# Edits to a minibinder against UPF0102 protein DS2_07338

The target is UPF0102 protein DS2_07338 from Gammaproteobacteria.

Target sequence: MNKRQIGEQYEQAAENLLSKQGINCIARNFNCKMGEIDLICRDQNCFVFVEVRFRQQNSYGSAAATVSYAKQRKVQKAAMFFLKQQGLNIHHTEMRFDVVSFDFDVSQPNWIKSAF

Starting binder sequence: RPKRISFKELYKIFKKIAKALGLNPDDFEDYFSIFIDNDDDDDDDDDDDEIIALFAAIMIDYLMYKLSR

Predicted complex (target, then binder):
């Protein structure tokens, strides 16, 4: 399975996890000059921007809860761009940034709400 | 494209506007830090116009929000 197919598998698993909690994902792999967002979802009136991460080997720390500062800023800018494309004023729009990480395979998710 | 406003210049303009309107100009710092602290942005022309336009739109939205209260 190539790297793209593996990434799609983890994104699908994350979407399924969120769907079980009533969070409807409306877009995947949103791309713009500012950055990239793996999943864009709705939890009622709240936009949930999700970073999907996975590790193929054992490593200490820096996993699910520690998206790099630079990556956080790129995701935040891309989210603002997305919301402006929707015609929304971000100061009137409820949003949060979640991380879903997987240890080893899709069966071991760790979902961090409002991770950054 | 010989002239381009920088993030710092645009931020200073919005702070002056906020002060003239009786708003706290420091309220913009959170949004400014998102745009200026991104080390992946160099001074390259490829990113500036679109990112600057987004920053300006967000600042205008903030002013509209505060003034409507």
């Amino acid at each position: 399975m190539n790297k793209r197919q593996i990434g799609e598998q983890y994104e699908q698993a994350a979407e399924n996890l969120l769907s079980k909690q009533g969070i409807n994902c409306i877009a995947r792999n949103f791309n713009c000059k500012m950055g990239e967002i793996d999943l864009i979802c709705r939890d009622q009136n709240c936009f949930v921007f999700v970073e999907v991460r996975f590790r193929q080997q054992n490593s200490y720390g820096s996993a699910a809860a520690t998206v790099s500062y630079a990556k956080q800023r790129k995701v935040q800018k891309a989210a603002m761009f997305f919301l402006k494309q929707q015609g929304l004023n971000i100061h009137h729009t409820e949003m949060r940034f979640d991380v879903v990480s997987f240890d080893f395979d899709v069966s071991q998710p760790n979902w961090i709400k409002s991770a950054f | 494209r010989p002239k381009r406003i920088s993030f710092k210049e645009l931020y200073k303009i919005f702070k002056k506007i906020a002060k003239a309107l009786g708003l706290n100009p420091d309220d913009f710092e959170d949004y400014f830090s998102i745009f200026i602290d991104n080390d992946d942005d160099d001074d390259d022309d490829d990113d500036d116009d679109e990112i600057i336009a987004l920053f300006a739109a967000i600042m205008i939205d903030y002013l509209m929000y505060k003034l409507s209260r």

All structures and binding effects described here are computed predictions, and none has been measured.

## I34A+I51F+A57G

I34A+I51F+A57G, applied to the starting binder, yields a looser predicted binder of the target. In binder helix 2, Ile34 lies against target Arg73, Lys77 and Met80, whereas the short alanine only grazes the first two. In helix 3, Phe51 adds target Phe81 to its Met34 contact, and Gly57, like alanine, hardly reaches target Lys84. Lost nonpolar surface at position 34 and a helix-weakening glycine are plausible costs. The start remains the running best.

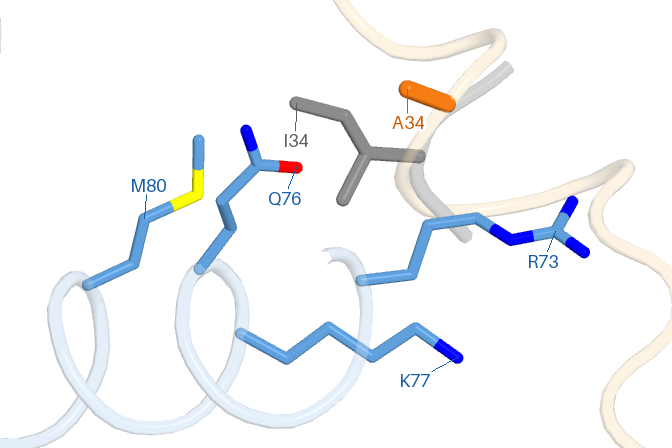
I34A beside target Arg73, Gln76, Lys77 and Met80, with the old side chain gray, the new one orange and target residues blue. The close-ups each come from a single predicted structure, whose polar contacts are dashed; some don't hold up in repeat predictions, and the text doesn't count them.

## L23F+D49P+Y62W

In this binder, L23F+D49P+Y62W boosts predicted binding and becomes the running best. Trp62, in helix 3, keeps the tyrosine's packing and backbone hydrogen bond with target His91, while binder Tyr31 loses its hydrogen bond to that histidine. Positions 23 and 49 make no lasting target contact. A broader ring against His91, or a proline stiffening the start of helix 3, may help, but the contacts do not explain the gain.

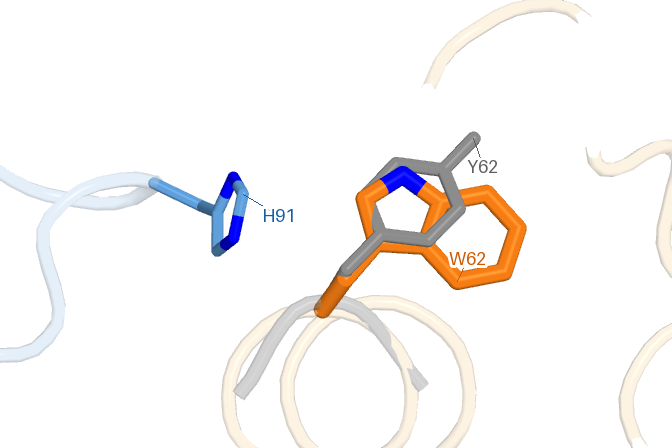
Y62W beside target His91.

## S33R+D37P+I58V

What the S33R+D37P+I58V variant is predicted to do to binding, relative to the running best, is improve it. Loop residue Pro37 rests against target Arg73, which the aspartate only brushed, and position 33 stays peripheral. Val58 gives up target Ile90 but retains Met80 and the backbone hydrogen bond to His91. Binder Asp61 gains a hydrogen bond to the target's Ile90 backbone, suggesting a slight reseating of helix 3. All three edits carry forward.

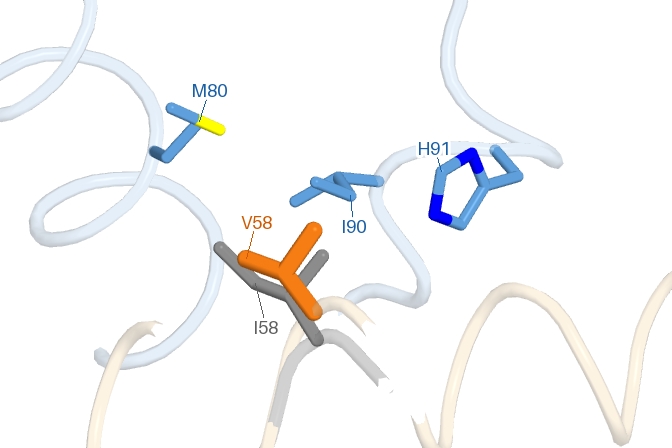
I58V beside target Met80, Ile90 and His91.

## D44Y+D61F+Y65V

With D44Y+D61F+Y65V, the binder is predicted to bind far more weakly than the running best, and no reliable pose emerges. Asp61, in helix 3, had formed a salt bridge with target Lys84 and hydrogen bonds with Asn89 and Ile90. Phenylalanine has neither the charge nor the polar side chain for this site. Valine offers less surface than Tyr65, which covered target His91 and His92. Loop residue Asp44 had no stable contact. The edits are discarded.

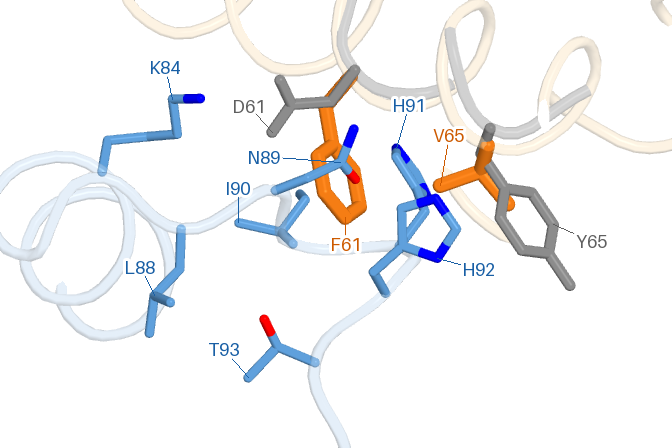
D61F and Y65V, overlaid on the earlier pose, with target Lys84 and Leu88 through Thr93.

## Y31F+D40E

Y31F+D40E yields a binder predicted to be about equivalent to the running best, which stays in place. Phe31, in helix 2, contacts target Met80 and His91 just as tyrosine does, so the hydroxyl appears dispensable. Loop position 40 stays clear of the target, and binder Asp45 loses a salt bridge to target Lys77 without evident cost.

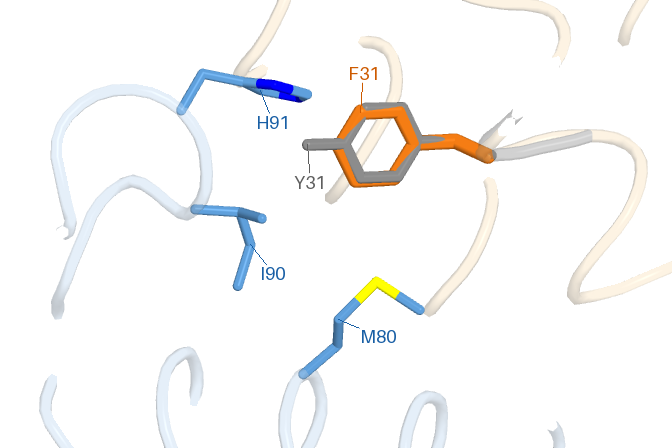
Y31F beside target Met80, Ile90 and His91.

## K3F+Y31F+I51E+R69Q

In this binder, K3F+Y31F+I51E+R69Q strengthens predicted binding, and all four edits are retained. Glu51 keeps the isoleucine's contact with target Met34 and adds packing and a salt bridge with Lys77, while binder Asp45 loses its bridge to that lysine. Binder Ile34 gains contact with target Arg73. Positions 3 and 69 lie off the interface, and Y31F looked neutral before. A charge partner held on a helix is therefore the likeliest contributor, although it is not tested alone.

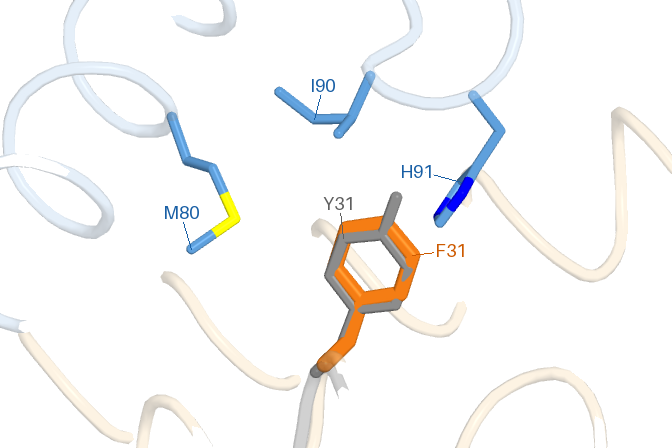
Y31F beside target Met80, Ile90 and His91.

## F31V+F35W+P37E+Y65T

The predicted effect of F31V+F35W+P37E+Y65T, relative to the running best, is a large reduction in binding. Val31 scarcely reaches target Met80 and His91, both covered by the phenylalanine ring. Trp35 keeps target Lys77 and Met80, Glu37 trades packing on Arg73 for a salt bridge, and Thr65 adds a hydrogen bond to His92. These new polar contacts apparently cannot offset poorer packing, and the variant is dropped.

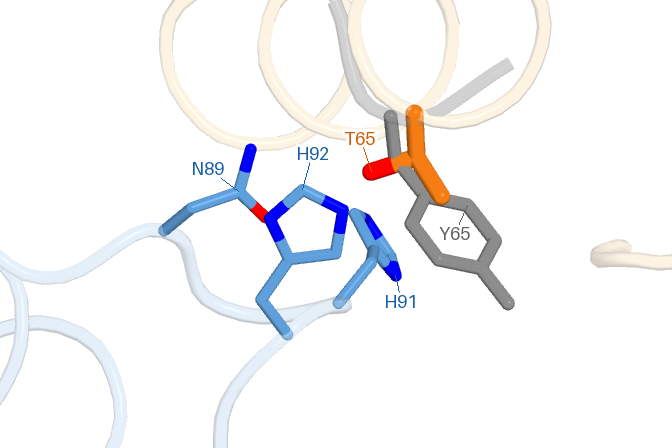
Y65T beside target Asn89, His91 and His92.

## D61E+Y65F

Carrying D61E+Y65F, the binder is expected to bind much more weakly than the running best. Glu61 preserves the salt bridge to target Lys84 but loses the contacts with Asn89 and Ile90. Phe65 still lies on target His91 and His92, while binder Ile34 and Pro37 lose their packing on target Arg73. Charge alone seems insufficient at position 61, where an extra methylene may spoil the fit. Neither edit is kept.

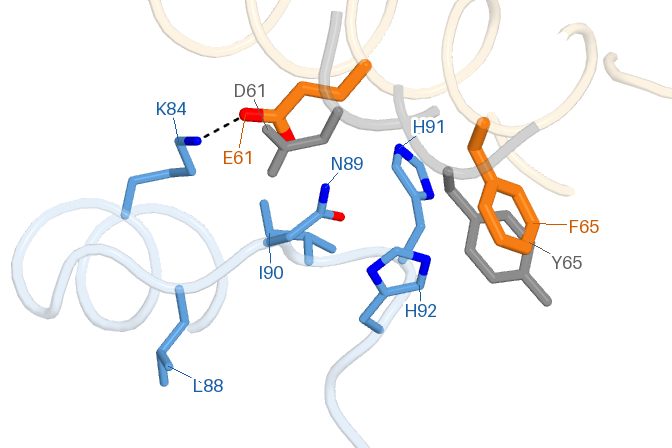
D61E and Y65F beside target Lys84 and Leu88 through His92.

## F31L+F35Y+D48R+S68L

F31L+F35Y+D48R+S68L, applied to this binder, yields a far looser predicted binder and is set aside. Leu31 loses target Met80 and only skims His91, while Tyr35 retains Lys77 and Met80. Arg48 removes a loop salt bridge to target Lys33, and Leu68 loses a marginal contact with His92. Binder Val58 also shifts from target Met80 to Ile90. Thinner coverage of Met80 is a plausible cause, again accompanying loss of the ring at position 31.

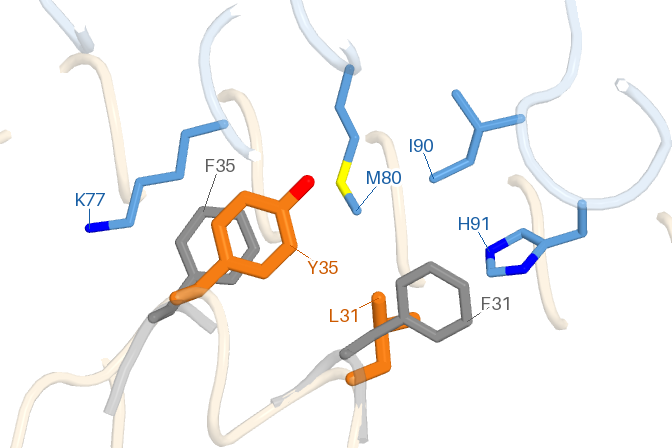
F35Y and F31L beside target Lys77, Met80, Ile90 and His91.

## D61Q+Y65L

In this binder, D61Q+Y65L sharply reduces predicted binding, leaving the running best unchanged. Neutral Gln61 hydrogen bonds to the target backbone at Leu88 and Ile90 but cannot form the Lys84 salt bridge. Leu65 holds target His91 and loses His92. Together with D61E+Y65F, this suggests that position 61 needs both the charge and the short reach of aspartate, although position 65 changes in both variants.

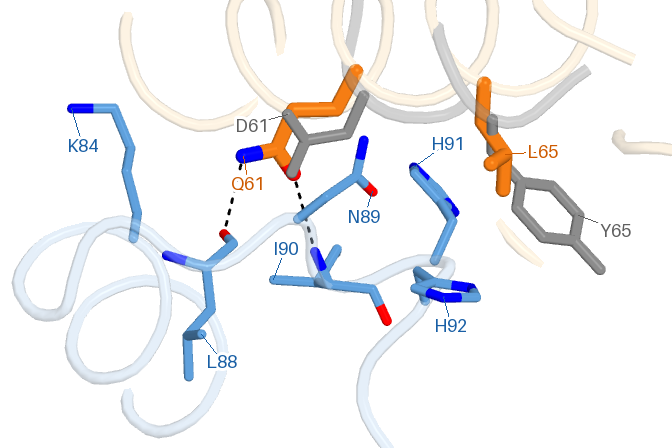
D61Q and Y65L beside target Lys84 and Leu88 through His92.

## P37I+D48S+D61E

What P37I+D48S+D61E does to predicted binding, relative to the running best, is reduce it greatly. Ile37 and Ser48 lose their respective contacts with target Arg73 and Lys33. This time Glu61 keeps its Asn89 packing and its hydrogen bond to the Ile90 backbone, but misses target Lys84. In neither model does glutamate satisfy both the lysine and the target loop, as aspartate does. The edits are not adopted.

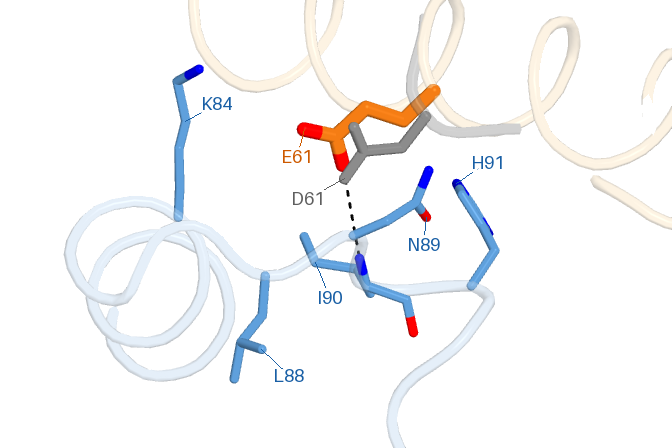
D61E beside target Lys84 and Leu88 through His91.

## F35E+P37F

With F35E+P37F, the binder is modelled to bind far more weakly than the running best, and its pose shifts. Glu35 abandons target Lys77 and Met80 and only brushes Tyr69 and Arg73. Phe37 takes over the vacated surface, with binder Phe32 and Ile36 moving in, while Phe31 and Ile34 lose contacts. The rearrangement suggests that this patch prefers a nonpolar partner despite the lysine's charge. The variant is discarded.

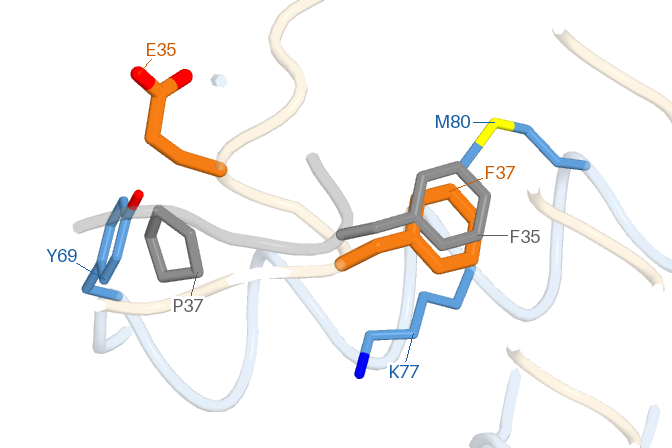
F35E and P37F with target Tyr69, Lys77 and Met80, the old binder overlaid on the new pose.

## I34M+P37A+W62F+Y65F

I34M+P37A+W62F+Y65F yields a much looser predicted binder and is not retained. Methionine at binder position 34 keeps target Lys77 and Met80 and adds a backbone hydrogen bond to the lysine, but loses Arg73 and Gln76. Ala37 still meets target Arg73, and both phenylalanines preserve the histidine contacts. Isoleucine's branched shape may fit the target helix better, but these modest changes do not fully explain so large a drop.

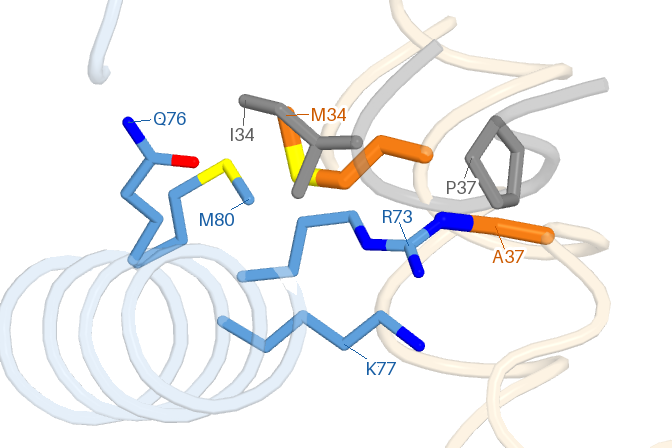
I34M and P37A beside target Arg73, Gln76, Lys77 and Met80.

## F28V+F35I+E51D+D61A

In this binder, F28V+F35I+E51D+D61A greatly reduces predicted binding and leaves no dependable pose. Phe28 was only marginal to target His91, but the other edits alter central contacts. Ile35 removes the ring from target Lys77 and Met80, Asp51 shortens the reach toward Lys77, and Ala61 deletes the carboxylate that paired with Lys84. Their effects cannot be separated, and none carries forward.

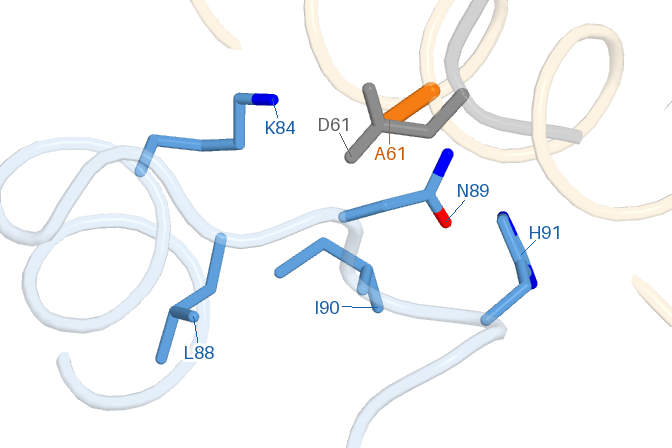
D61A, overlaid on the earlier pose, with target Lys84 and Leu88 through His91.

## F28Y+I34R+E50D+E51P

Relative to the running best, F28Y+I34R+E50D+E51P is predicted to reduce binding severely. Arg34 loses Met80 and makes only glancing contact with target Arg73, Gln76 and Lys77, where like charges probably repel it. Pro51 keeps target Met34 but forfeits the Lys77 salt bridge, and Tyr28 has no persistent contact. Asp50 gains a salt bridge to target Lys33, evidently too little compensation. The running best stands.

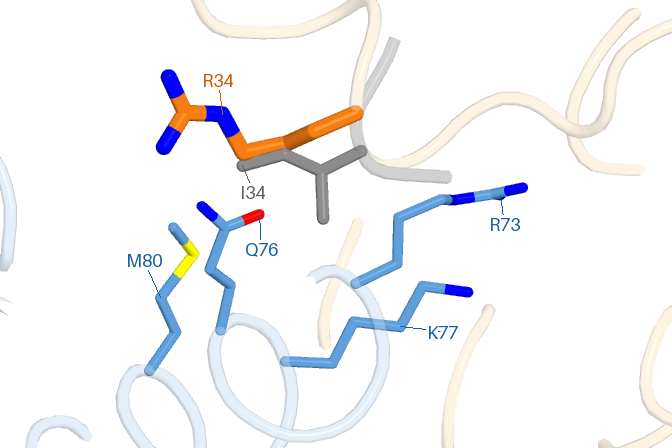
I34R beside target Arg73, Gln76, Lys77 and Met80.

## I36V+D48P

With I36V+D48P, the binder is predicted to bind more strongly than the running best and replaces it. Neither new loop residue holds a target contact, and Pro48 gives up the salt bridge to target Lys33, so that bridge appears unnecessary. The contacts do not account for the gain. Proline may restrain the flexible, aspartate-rich loop just before helix 3.

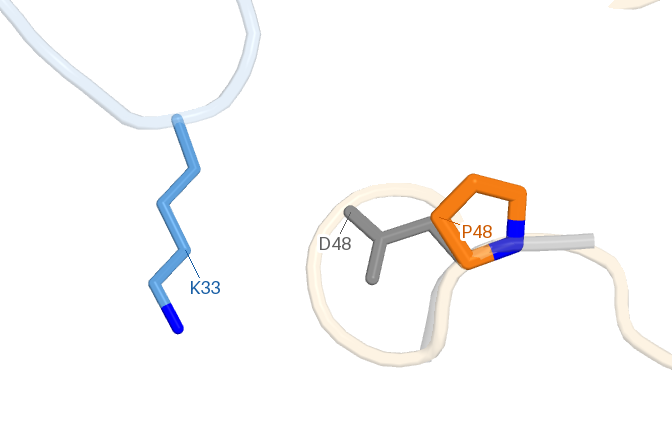
D48P beside target Lys33.

## F35M+A57G+D61N

F35M+A57G+D61N, applied to this binder, yields a far looser predicted binder with no trustworthy pose. Asn61 matches aspartate in size but lacks the charge for target Lys84. Met35 replaces the rigid ring on target Lys77 and Met80 with a flexible chain, and Gly57 may destabilize helix 3 where alanine just reached Lys84. Any of these could contribute, and all are dropped.

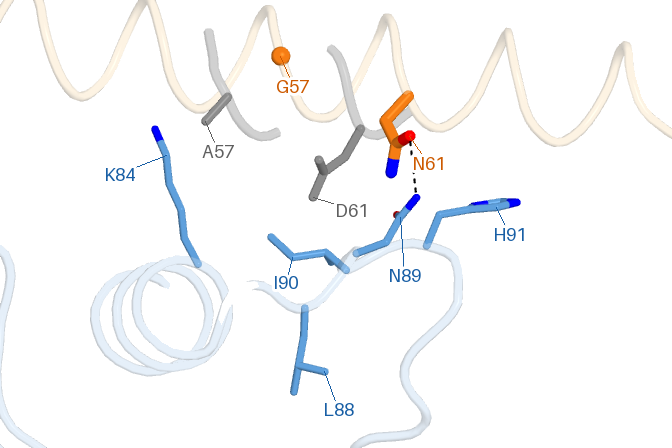
D61N and A57G beside target Lys84 and Leu88 through His91.

## F31S+I34L+E50Y

In this binder, F31S+I34L+E50Y reduces predicted binding and is not kept. Ser31 loses target Met80 and hardly meets His91, Leu34 loses Lys77, and Tyr50 preserves the contacts with target Lys33 and Met34. Binder Phe35 and Val58 also lose their packing on Met80, suggesting that the ring at position 31 helps organize the nonpolar cluster around it.

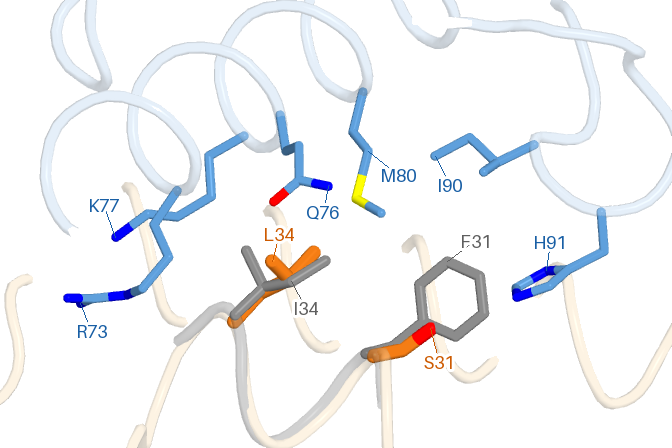
I34L and F31S beside target Arg73, Gln76, Lys77, Met80, Ile90 and His91.

## Final design and target preferences

The best design overall is the I36V+D48P variant, which also carries L23F+D49P+Y62W, S33R+D37P+I58V and K3F+Y31F+I51E+R69Q. It is predicted to bind far better than the start, with a confidently modelled interface.

Final binder sequence: RPFRISFKELYKIFKKIAKALGFNPDDFEDFFRIFVPNDDDDDDDDDPPEEIALFAAVMIDWLMYKLSQ

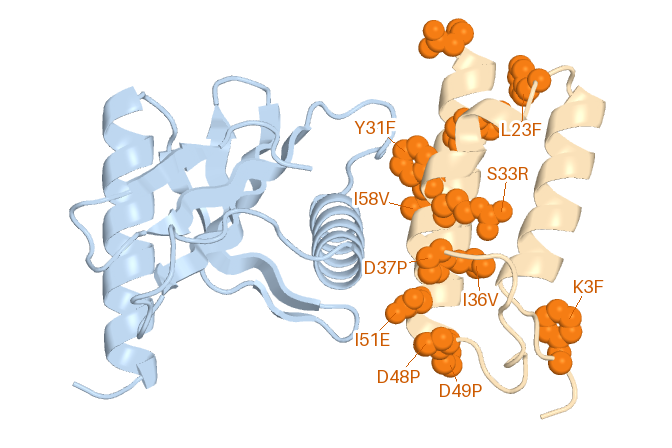
The final complex, with the target pale blue, the binder pale orange and side chains that differ from the start as orange spheres.

The predictions favor a nonpolar cluster around target Met80, built from an aromatic ring at binder position 31, Ile34, Phe35, Leu54 and a compact Val58. Binder Pro37 extends this surface to target Arg73, and Glu50 rests on target Lys33 and Met34. Large aromatics, Trp62 and Tyr65, cover target His91, with the tyrosine also reaching His92.

Two acidic binder residues flank the cluster. Glu51 pairs with target Lys77, and Asp61 links target Lys84 to the loop at Asn89 and Ile90. Every variant replacing Asp61, Phe35 or Tyr65 is predicted to bind far worse, although each also carries other edits.

The predictions accordingly favor keeping those three residues, and they are compatible with prolines at binder positions 48 and 49. They argue against nonaromatic residues at 31, a small or positively charged residue at 34, an acid at 35, and trading central packing for peripheral polar contacts.